How does a binder grip a surface that mixes greasy side chains with backbone groups needing hydrogen-bond partners? This site on a bacterial response regulator poses that problem across helices, strands and loops. The binder is a nanobody, numbered sequentially rather than by an antibody scheme. All structures and outcomes here are computed, not measured.

Target: MGRLALDDGARKVLVVDDDADWREFLRVSLEDLGYETTEAADGQEALDSLKRGERFGVMLLDLNMPGMSGLEVVEKLPRAATTPRIVFLTSAAAQDVGSALMSGPHYYLPKGASRDQLSLLLQSLGV

Starting binder: QVQLQESGGGLVQAGGSLRLSCTTSGREFDIDVLSWFRQAPGEEREFVGAIFMIFGFVYYADSVKGRFTISRDNAKNTFYLQMNSLKTEDTAVYYCAAEGPLPGTGGSKAEAYWGQGTQVTVSS

Modelled complex:
Amino acid sequence: MGRLALDDGARKVLVVDDDADWREFLRVSLEDLGYETTEAADGQEALDSLKRGERFGVMLLDLNMPGMSGLEVVEKLPRAATTPRIVFLTSAAAQDVGSALMSGPHYYLPKGASRDQLSLLLQSLGV
Amino acid sequence: QVQLQESGGGLVQAGGSLRLSCTTSGREFDIDVLSWFRQAPGEEREFVGAIFMIFGFVYYADSVKGRFTISRDNAKNTFYLQMNSLKTEDTAVYYCAAEGPLPGTGGSKAEAYWGQGTQVTVSS
Repeated sequence: MGRLALDDGARKVLVVDDDADWREFLRVSLEDLGYETTEAADGQEALDSLKRGERFGVMLLDLNMPGMSGLEVVEKLPRAATTPRIVFLTSAAAQDVGSALMSGPHYYLPKGASRDQLSLLLQSLGV
Repeated sequence: QVQLQESGGGLVQAGGSLRLSCTTSGREFDIDVLSWFRQAPGEEREFVGAIFMIFGFVYYADSVKGRFTISRDNAKNTFYLQMNSLKTEDTAVYYCAAEGPLPGTGGSKAEAYWGQGTQVTVSS
């Protein structure tokens, strides 16, 4: 049956990070794993994509961005019926990890994660 | 449902050691992150440390780095917080929290569970 067309949005990933090198690593890794990617260099670009109605299965969202933090992006998400699954991109700094964990249950991907670790995380999310 | 229970708290002299345990019970729950927090009276809850299961990374707050260690019993649903070189400012109620996918959702939702806390009192 043609269920692959219905799953197309689930294989779309929005990558939100102000670090161009890390965004490129994630883009290449995700595309090699069969995902479609859209990039945003800041929180406002991410919100604009979501407000235009583009659908994503997952948003990889940097916690530490200039201007608008990842937590602020989550606060400002549109009230759409299908909000993407959020995975916070964490630095090695413990204070970032602690803040994200206190904000409620989320998923996390530490910077420095391998392509295999990214694949395992996405599989655990059901995408 | 899923329950977390801390144990091992108590009164200890400054410079001493204590090991806390966090045991999961009830329905099986695939833990992605196990974390420890603490709260002294009149203070906000403070992050102590966390272990990320899928990646094996462990993070510690600067205030406890080098003194506290998080570990897991391989065959059991028990996590530990080993606290060495304790100071009076480590006095607090210690909580464990576990986060992971909600069973039966195929990973589309995450849940967090918190323990009831265990008191650690460090006397001078």

Q: Binder Val33 and Phe52 share target Tyr108, while binder Ser108 and Glu111 only graze the site. True or false: V33I/F52E/S108T/E111S would cost some binding.

A: True, the predicted loss is large. No reliable pose emerges, so contacts cannot explain it, though burying a charge at position 52 may be costly.

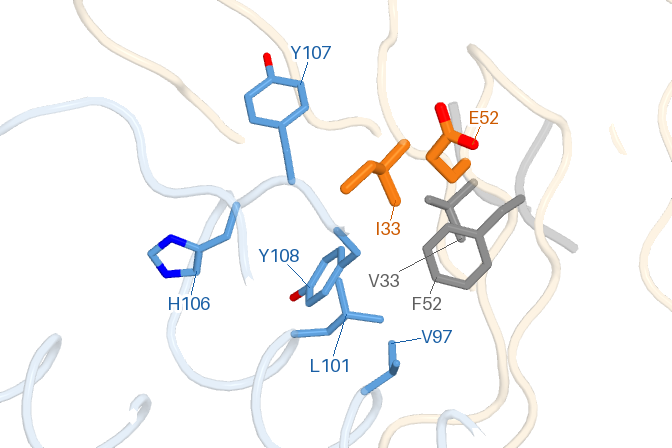
V33I/F52E near target Val97, Leu101 and Tyr108, with old side chains gray, new ones orange and target residues blue. These views use one predicted model apiece and draw its polar contacts as dashes; the text follows the consensus of the predictions, so the two can differ.

Q: Binder Pro103 has no stable partner, and Ala110 rests against target Pro105 and Tyr107. With P103R/A110L, would the binder hold more firmly?

A: Yes, far more firmly in the prediction, making this the best design so far. Leu110 also reaches target His106, probably filling space alanine leaves empty, while Arg103 finds no lasting contact. Neither swap is tested alone.

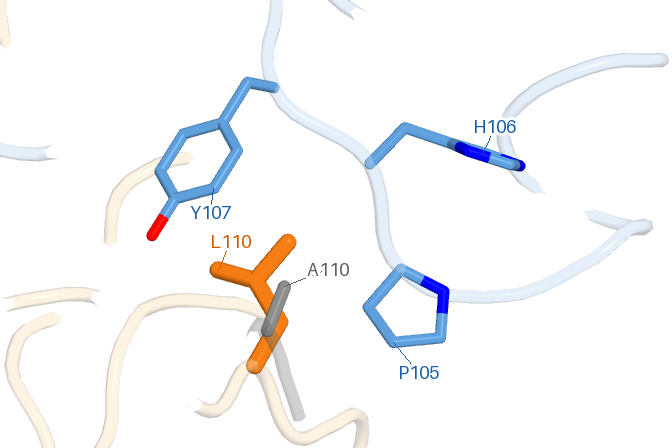
A110L beside target Pro105, His106 and Tyr107.

Q: Suppose V33D/A50L/F55Q/Y59L is introduced. Val33 and, faintly, Ala50 touch target Leu101; Phe55 meets target Leu109, Pro110 and Gln117; Tyr59 hydrogen-bonds to target Thr90 and Ser91. What happens?

A: Predicted binding weakens. Gln55 bonds to the target's Tyr108 backbone, but Asp33 makes little contact and Leu59 lacks tyrosine's hydrogen bonds. Those losses plausibly outweigh the gain.

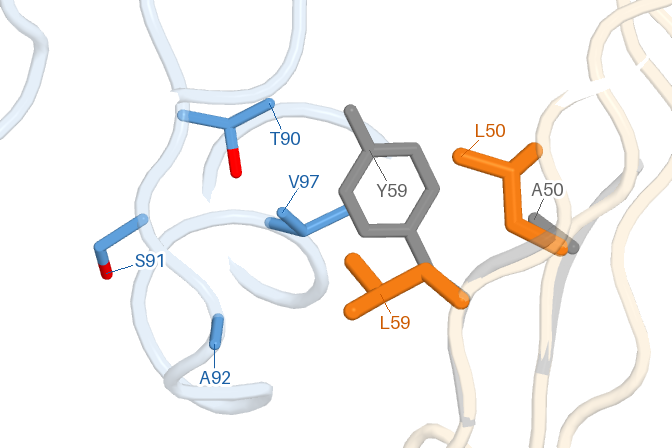
Y59L/A50L near target Thr90, Ser91 and Val97, with the old binder overlaid on the new pose.

Q: Binder Asp32 brushes target Tyr107, and Ile54 has no consistent partner. Does D32Q/I54L make a better or a worse binder?

A: Neither; predicted binding stays comparable, and the variant is set aside. Gln32 settles against target Tyr107 and Leu54 against target Leu121, but binder Tyr59 loses some packing, perhaps offsetting them.

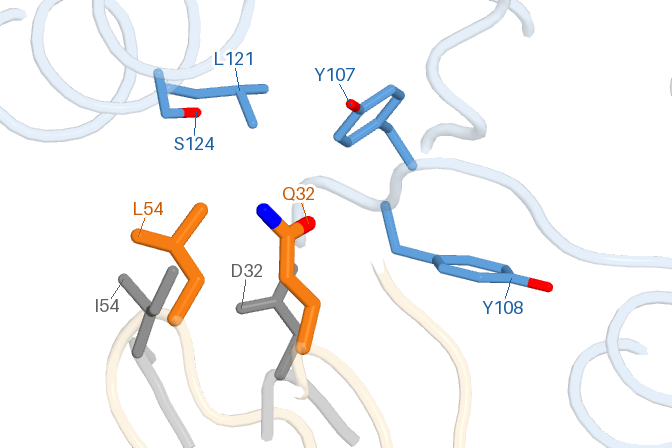
D32Q/I54L near target Tyr107 and Leu121.

Q: Binder Asp32 skims target Tyr107, to which Gly107's backbone hydrogen-bonds, and Val33 meets target Leu101 and Tyr108. True or false: D32W/V33L/G107W would cost binding.

A: True, modelled binding falls sharply. Those contacts survive, and the tryptophans add target Leu121 and Ser124. Contacts explain little here, though the bulk may strain the fit.

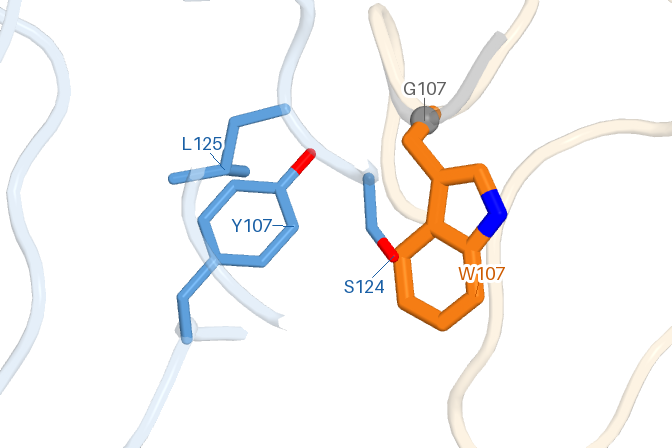
G107W near target Tyr107, Ser124 and Leu125.

Q: Binder Asp32 lies near target Tyr107, while Glu99 touches target Pro105 and bonds to the adjoining His106 backbone. Would D32Q/E99N give a firmer hold?

A: No, a weaker one is predicted. Gln32 leans on target Tyr107, but Asn99 loses the backbone bond, probably because it is too short.

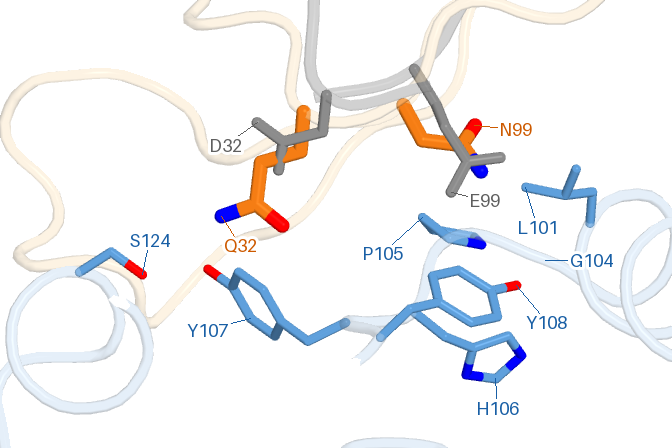
D32Q/E99N near target Pro105, His106 and Tyr107.

Q: Suppose F52Y/Y59F is introduced. Phe52 lies against target Val97 and Tyr108, and Tyr59 bonds to target Thr90 and Ser91. What happens?

A: Binding is expected to weaken greatly. Tyr52 loses target Val97, and Phe59 retains only target Ala92. Removing a bonding hydroxyl and adding one in greasy surroundings could both hurt.

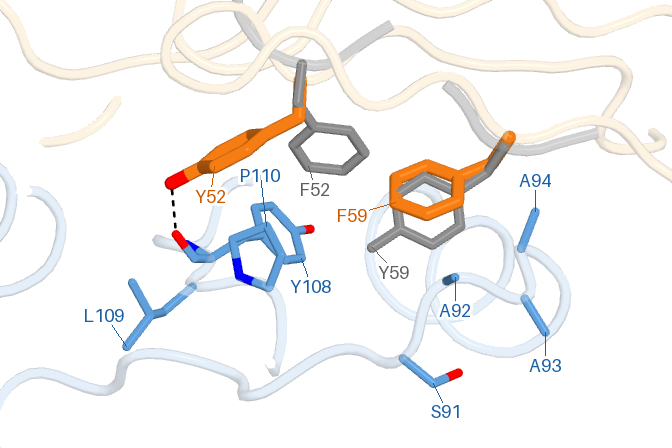
F52Y/Y59F near target Ser91, Ala92 and Tyr108.

Q: Binder Val33 contacts target Leu101 and Tyr108, and Leu110 covers target Pro105 through Tyr107. How would you assess V33A/L110F?

A: A much worse binder, by prediction. Phe110 keeps leucine's partners, while Ala33 scarcely reaches target Leu101. A cavity at position 33 is plausible, though the new ring may also fit poorly.

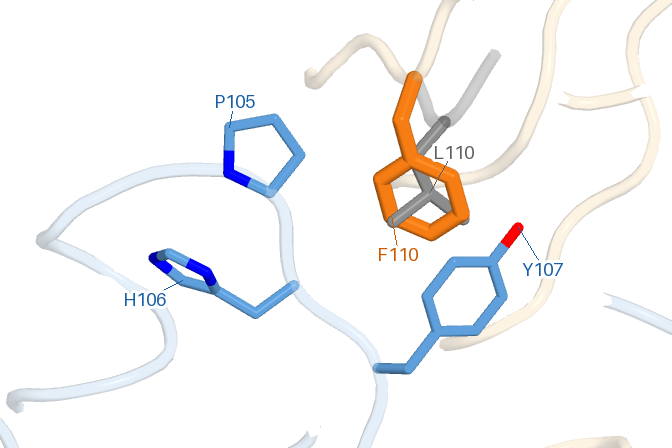
L110F beside target Pro105, His106 and Tyr107.

Q: Binder Phe52 meets target Val97 and Tyr108, and Gly107 bonds to target Tyr107. True or false: F52M/G107A would cost binding.

A: False; predicted binding is about the same, and the variant is not kept. Met52 still touches target Tyr108 and Ala107 preserves the backbone bond, suggesting neither ring nor glycine is essential.

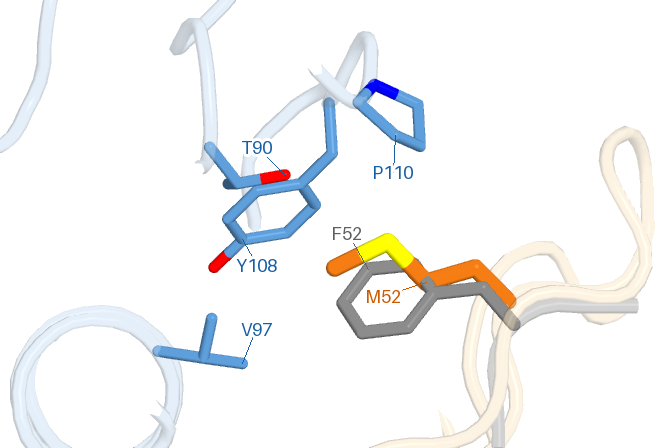
F52M near target Val97, Tyr108 and Pro110.

Q: Binder Glu99 bonds to the target's His106 backbone, and Ser108 grazes target Arg85 and Tyr107. With E99H/S108L, would the hold be firmer?

A: No, less firm in the model. His99 bonds to the target's Leu101 backbone instead, apparently a poor substitute, and Leu108 only brushes target Arg85.

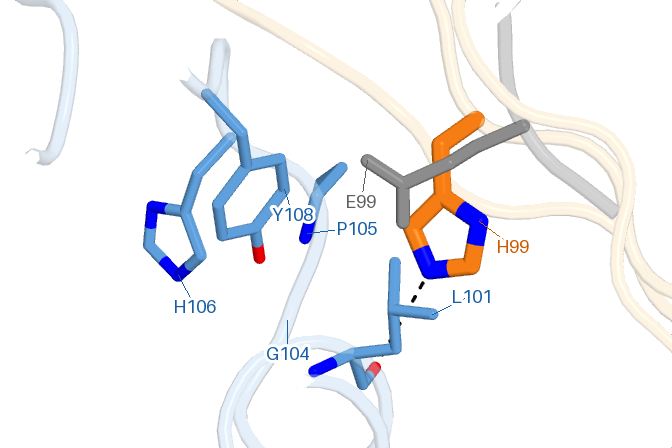
E99H near target Leu101, Pro105 and His106.

Q: Suppose F52L/I54L/S108L/E111L is introduced. Phe52 touches target Val97 and Tyr108, Ile54 lacks a regular partner, and Ser108 and Glu111 skim target Arg85 and Pro105 respectively. What happens?

A: Predicted binding improves, and this becomes the best design so far. Leu52 meets target Tyr108 and Pro110, Leu54 reaches the target helix at Leu120 and Leu121, and Leu108 lies against target Arg85; Leu111 stays peripheral. Broader nonpolar contact probably helps, though no single swap can be credited.

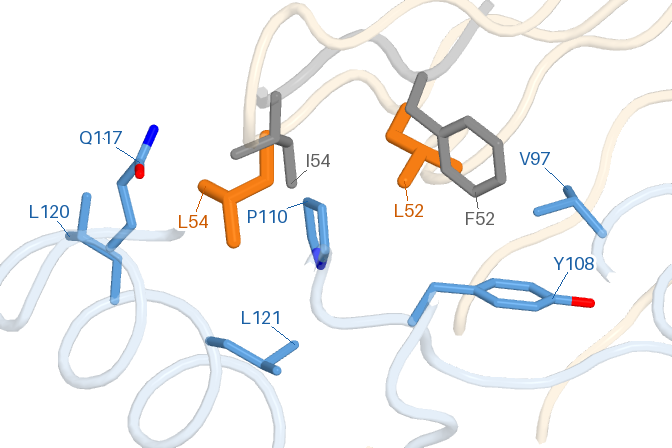
F52L/I54L near target Tyr108, Pro110, Leu120 and Leu121.

Q: Binder Phe29 has no lasting target contact, Asp32 brushes target Tyr107, and Glu99 bonds to target His106. Is F29S/D32Q/E99N better or worse?

A: Far worse, as computed. Gln32 gains packing and Ser29 stays uninvolved, but Asn99 drops the bond and binder Ala112 leaves target Pro105. Losing Phe29 might also unsettle CDR1.

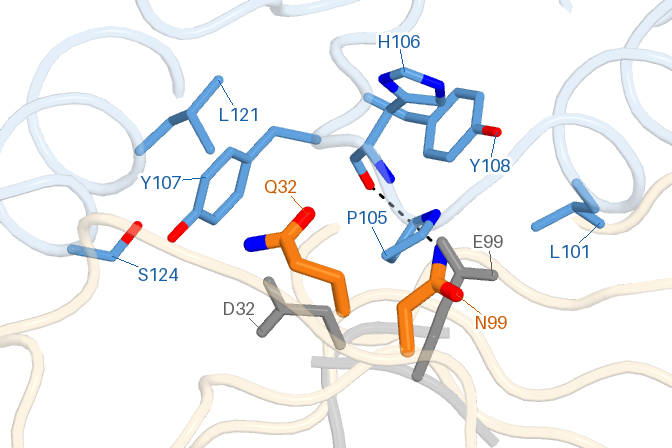
D32Q/E99N beside target Pro105, His106 and Tyr107.

Q: Binder Glu99 and Gly107 hydrogen-bond to target His106 and Tyr107 respectively. True or false: E99N/G107E would cost binding.

A: True, a large loss is predicted. Both bonds vanish and Glu107 finds no stable partner, which likely loosens CDR3.

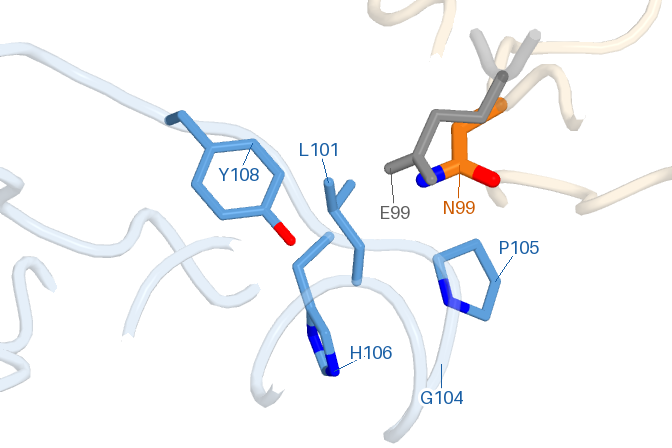
E99N near target Pro105 and His106.

Q: Binder Asp32 grazes target Tyr107, and Gly107 bonds to it. Would D32I/G107F hold more firmly?

A: No, far less firmly in the prediction. Ile32 contacts that tyrosine, but Phe107 loses the bond and binder Leu108 slips off target Arg85. The ring probably displaces the loop.

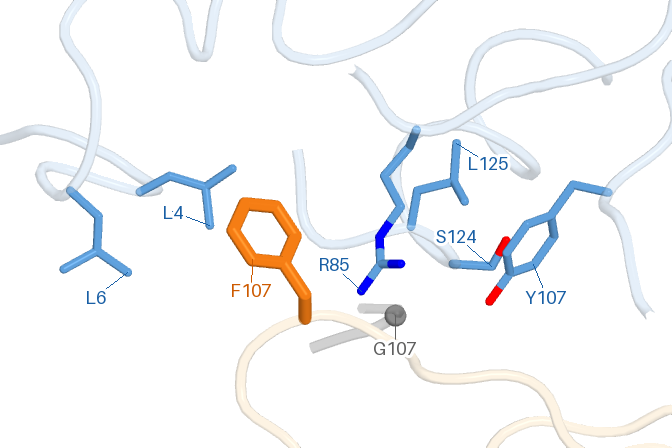
G107F near target Arg85, Tyr107 and Leu125.

Q: Suppose E99N/P101D/A112E is introduced. Glu99 bonds to target His106, binder Pro101 skims target Tyr107, and Ala112 touches target Pro105. What happens?

A: Binding is expected to weaken. Asp101 gains a hydrogen bond to target Tyr107 and Glu112 keeps alanine's partner, but Asn99 again loses its bond, which may matter more.

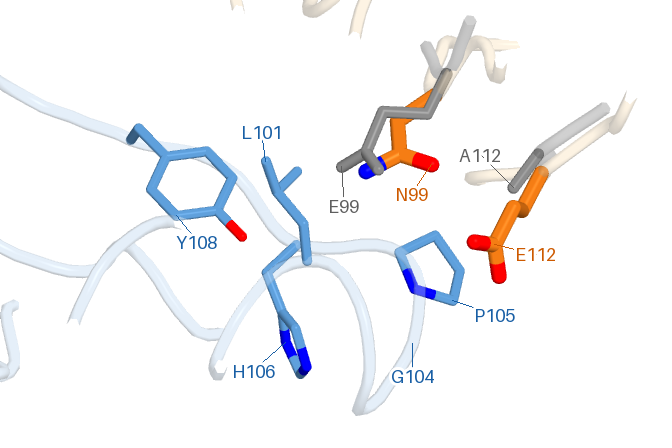
E99N/A112E near target Pro105 and His106.

Q: Binder Asp32 and Gly107 border target Tyr107, and Glu99 bonds to target His106. Could you judge whether D32Q/E99N/G107E makes a better or a worse binder?

A: A far worse one, the model predicts. Gln32's added contact with target Tyr107 apparently cannot repay the hydrogen bonds lost at binder positions 99 and 107.

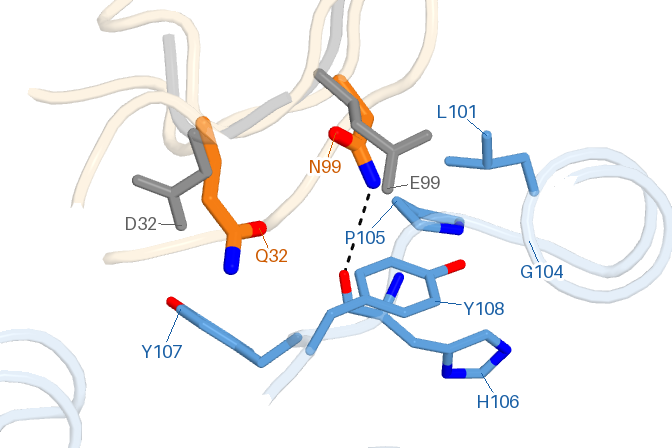
D32Q/E99N near target His106, Tyr107 and Tyr108.

Q: Binder Asp32 brushes target Tyr107, Phe57 rests on target Pro110, and Glu99 bonds to target His106. True or false: D32H/F57V/E99Q would cost binding.

A: False; predicted binding improves, and these swaps are kept. His32 lies against target Tyr107 and bonds to the adjoining Tyr108 backbone, while Val57 retains target Pro110. Gln99 has glutamate's reach plus an amide donor, and bonds to the target backbone at both Leu101 and His106. The added bonds plausibly share the credit.

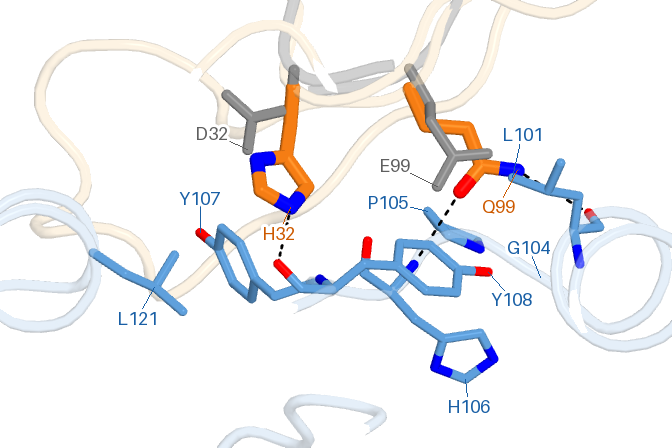
D32H/E99Q near target Leu101, His106, Tyr107 and Tyr108.

This variant is the best overall, with a confidently modelled interface and far better predicted binding than the start. It carries D32H/F52L/I54L/F57V/E99Q/P103R/S108L/A110L/E111L.

Final binder: QVQLQESGGGLVQAGGSLRLSCTTSGREFDIHVLSWFRQAPGEEREFVGAILMLFGVVYYADSVKGRFTISRDNAKNTFYLQMNSLKTEDTAVYYCAAQGPLRGTGGLKLLAYWGQGTQVTVSS

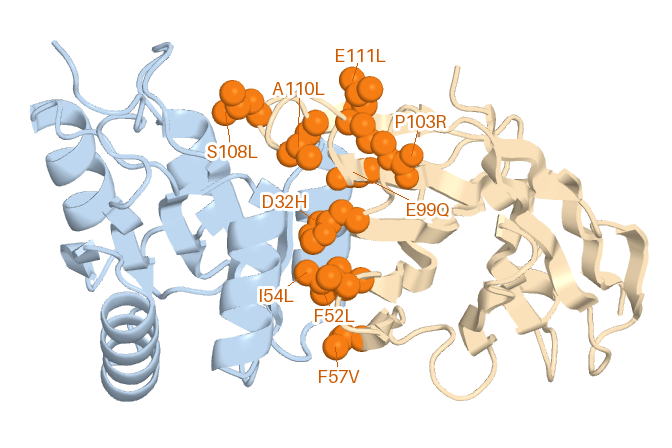
The final complex, target pale blue and binder pale orange, with side chains changed from the start as orange spheres.

The predictions favor nonpolar coverage pinned by hydrogen bonds. Binder Val33, Phe37 and Phe47 cover the target helix around Leu101; binder Leu52, Leu54, Phe55 and Val57 cover target Tyr108 through Pro110 and the helix bearing Leu121; and binder Leu110 spans target Pro105 through Tyr107. The favored polar anchors on the binder are His32, the Tyr59 hydroxyl, and a side chain at 99 that reaches the target's His106 backbone, as glutamine does.

They also favor keeping binder position 107 small, 52 nonpolar and 33 as valine, while avoiding asparagine or histidine at 99 and the loss of tyrosine at 59. Because every variant combines swaps, each of these preferences remains an inference.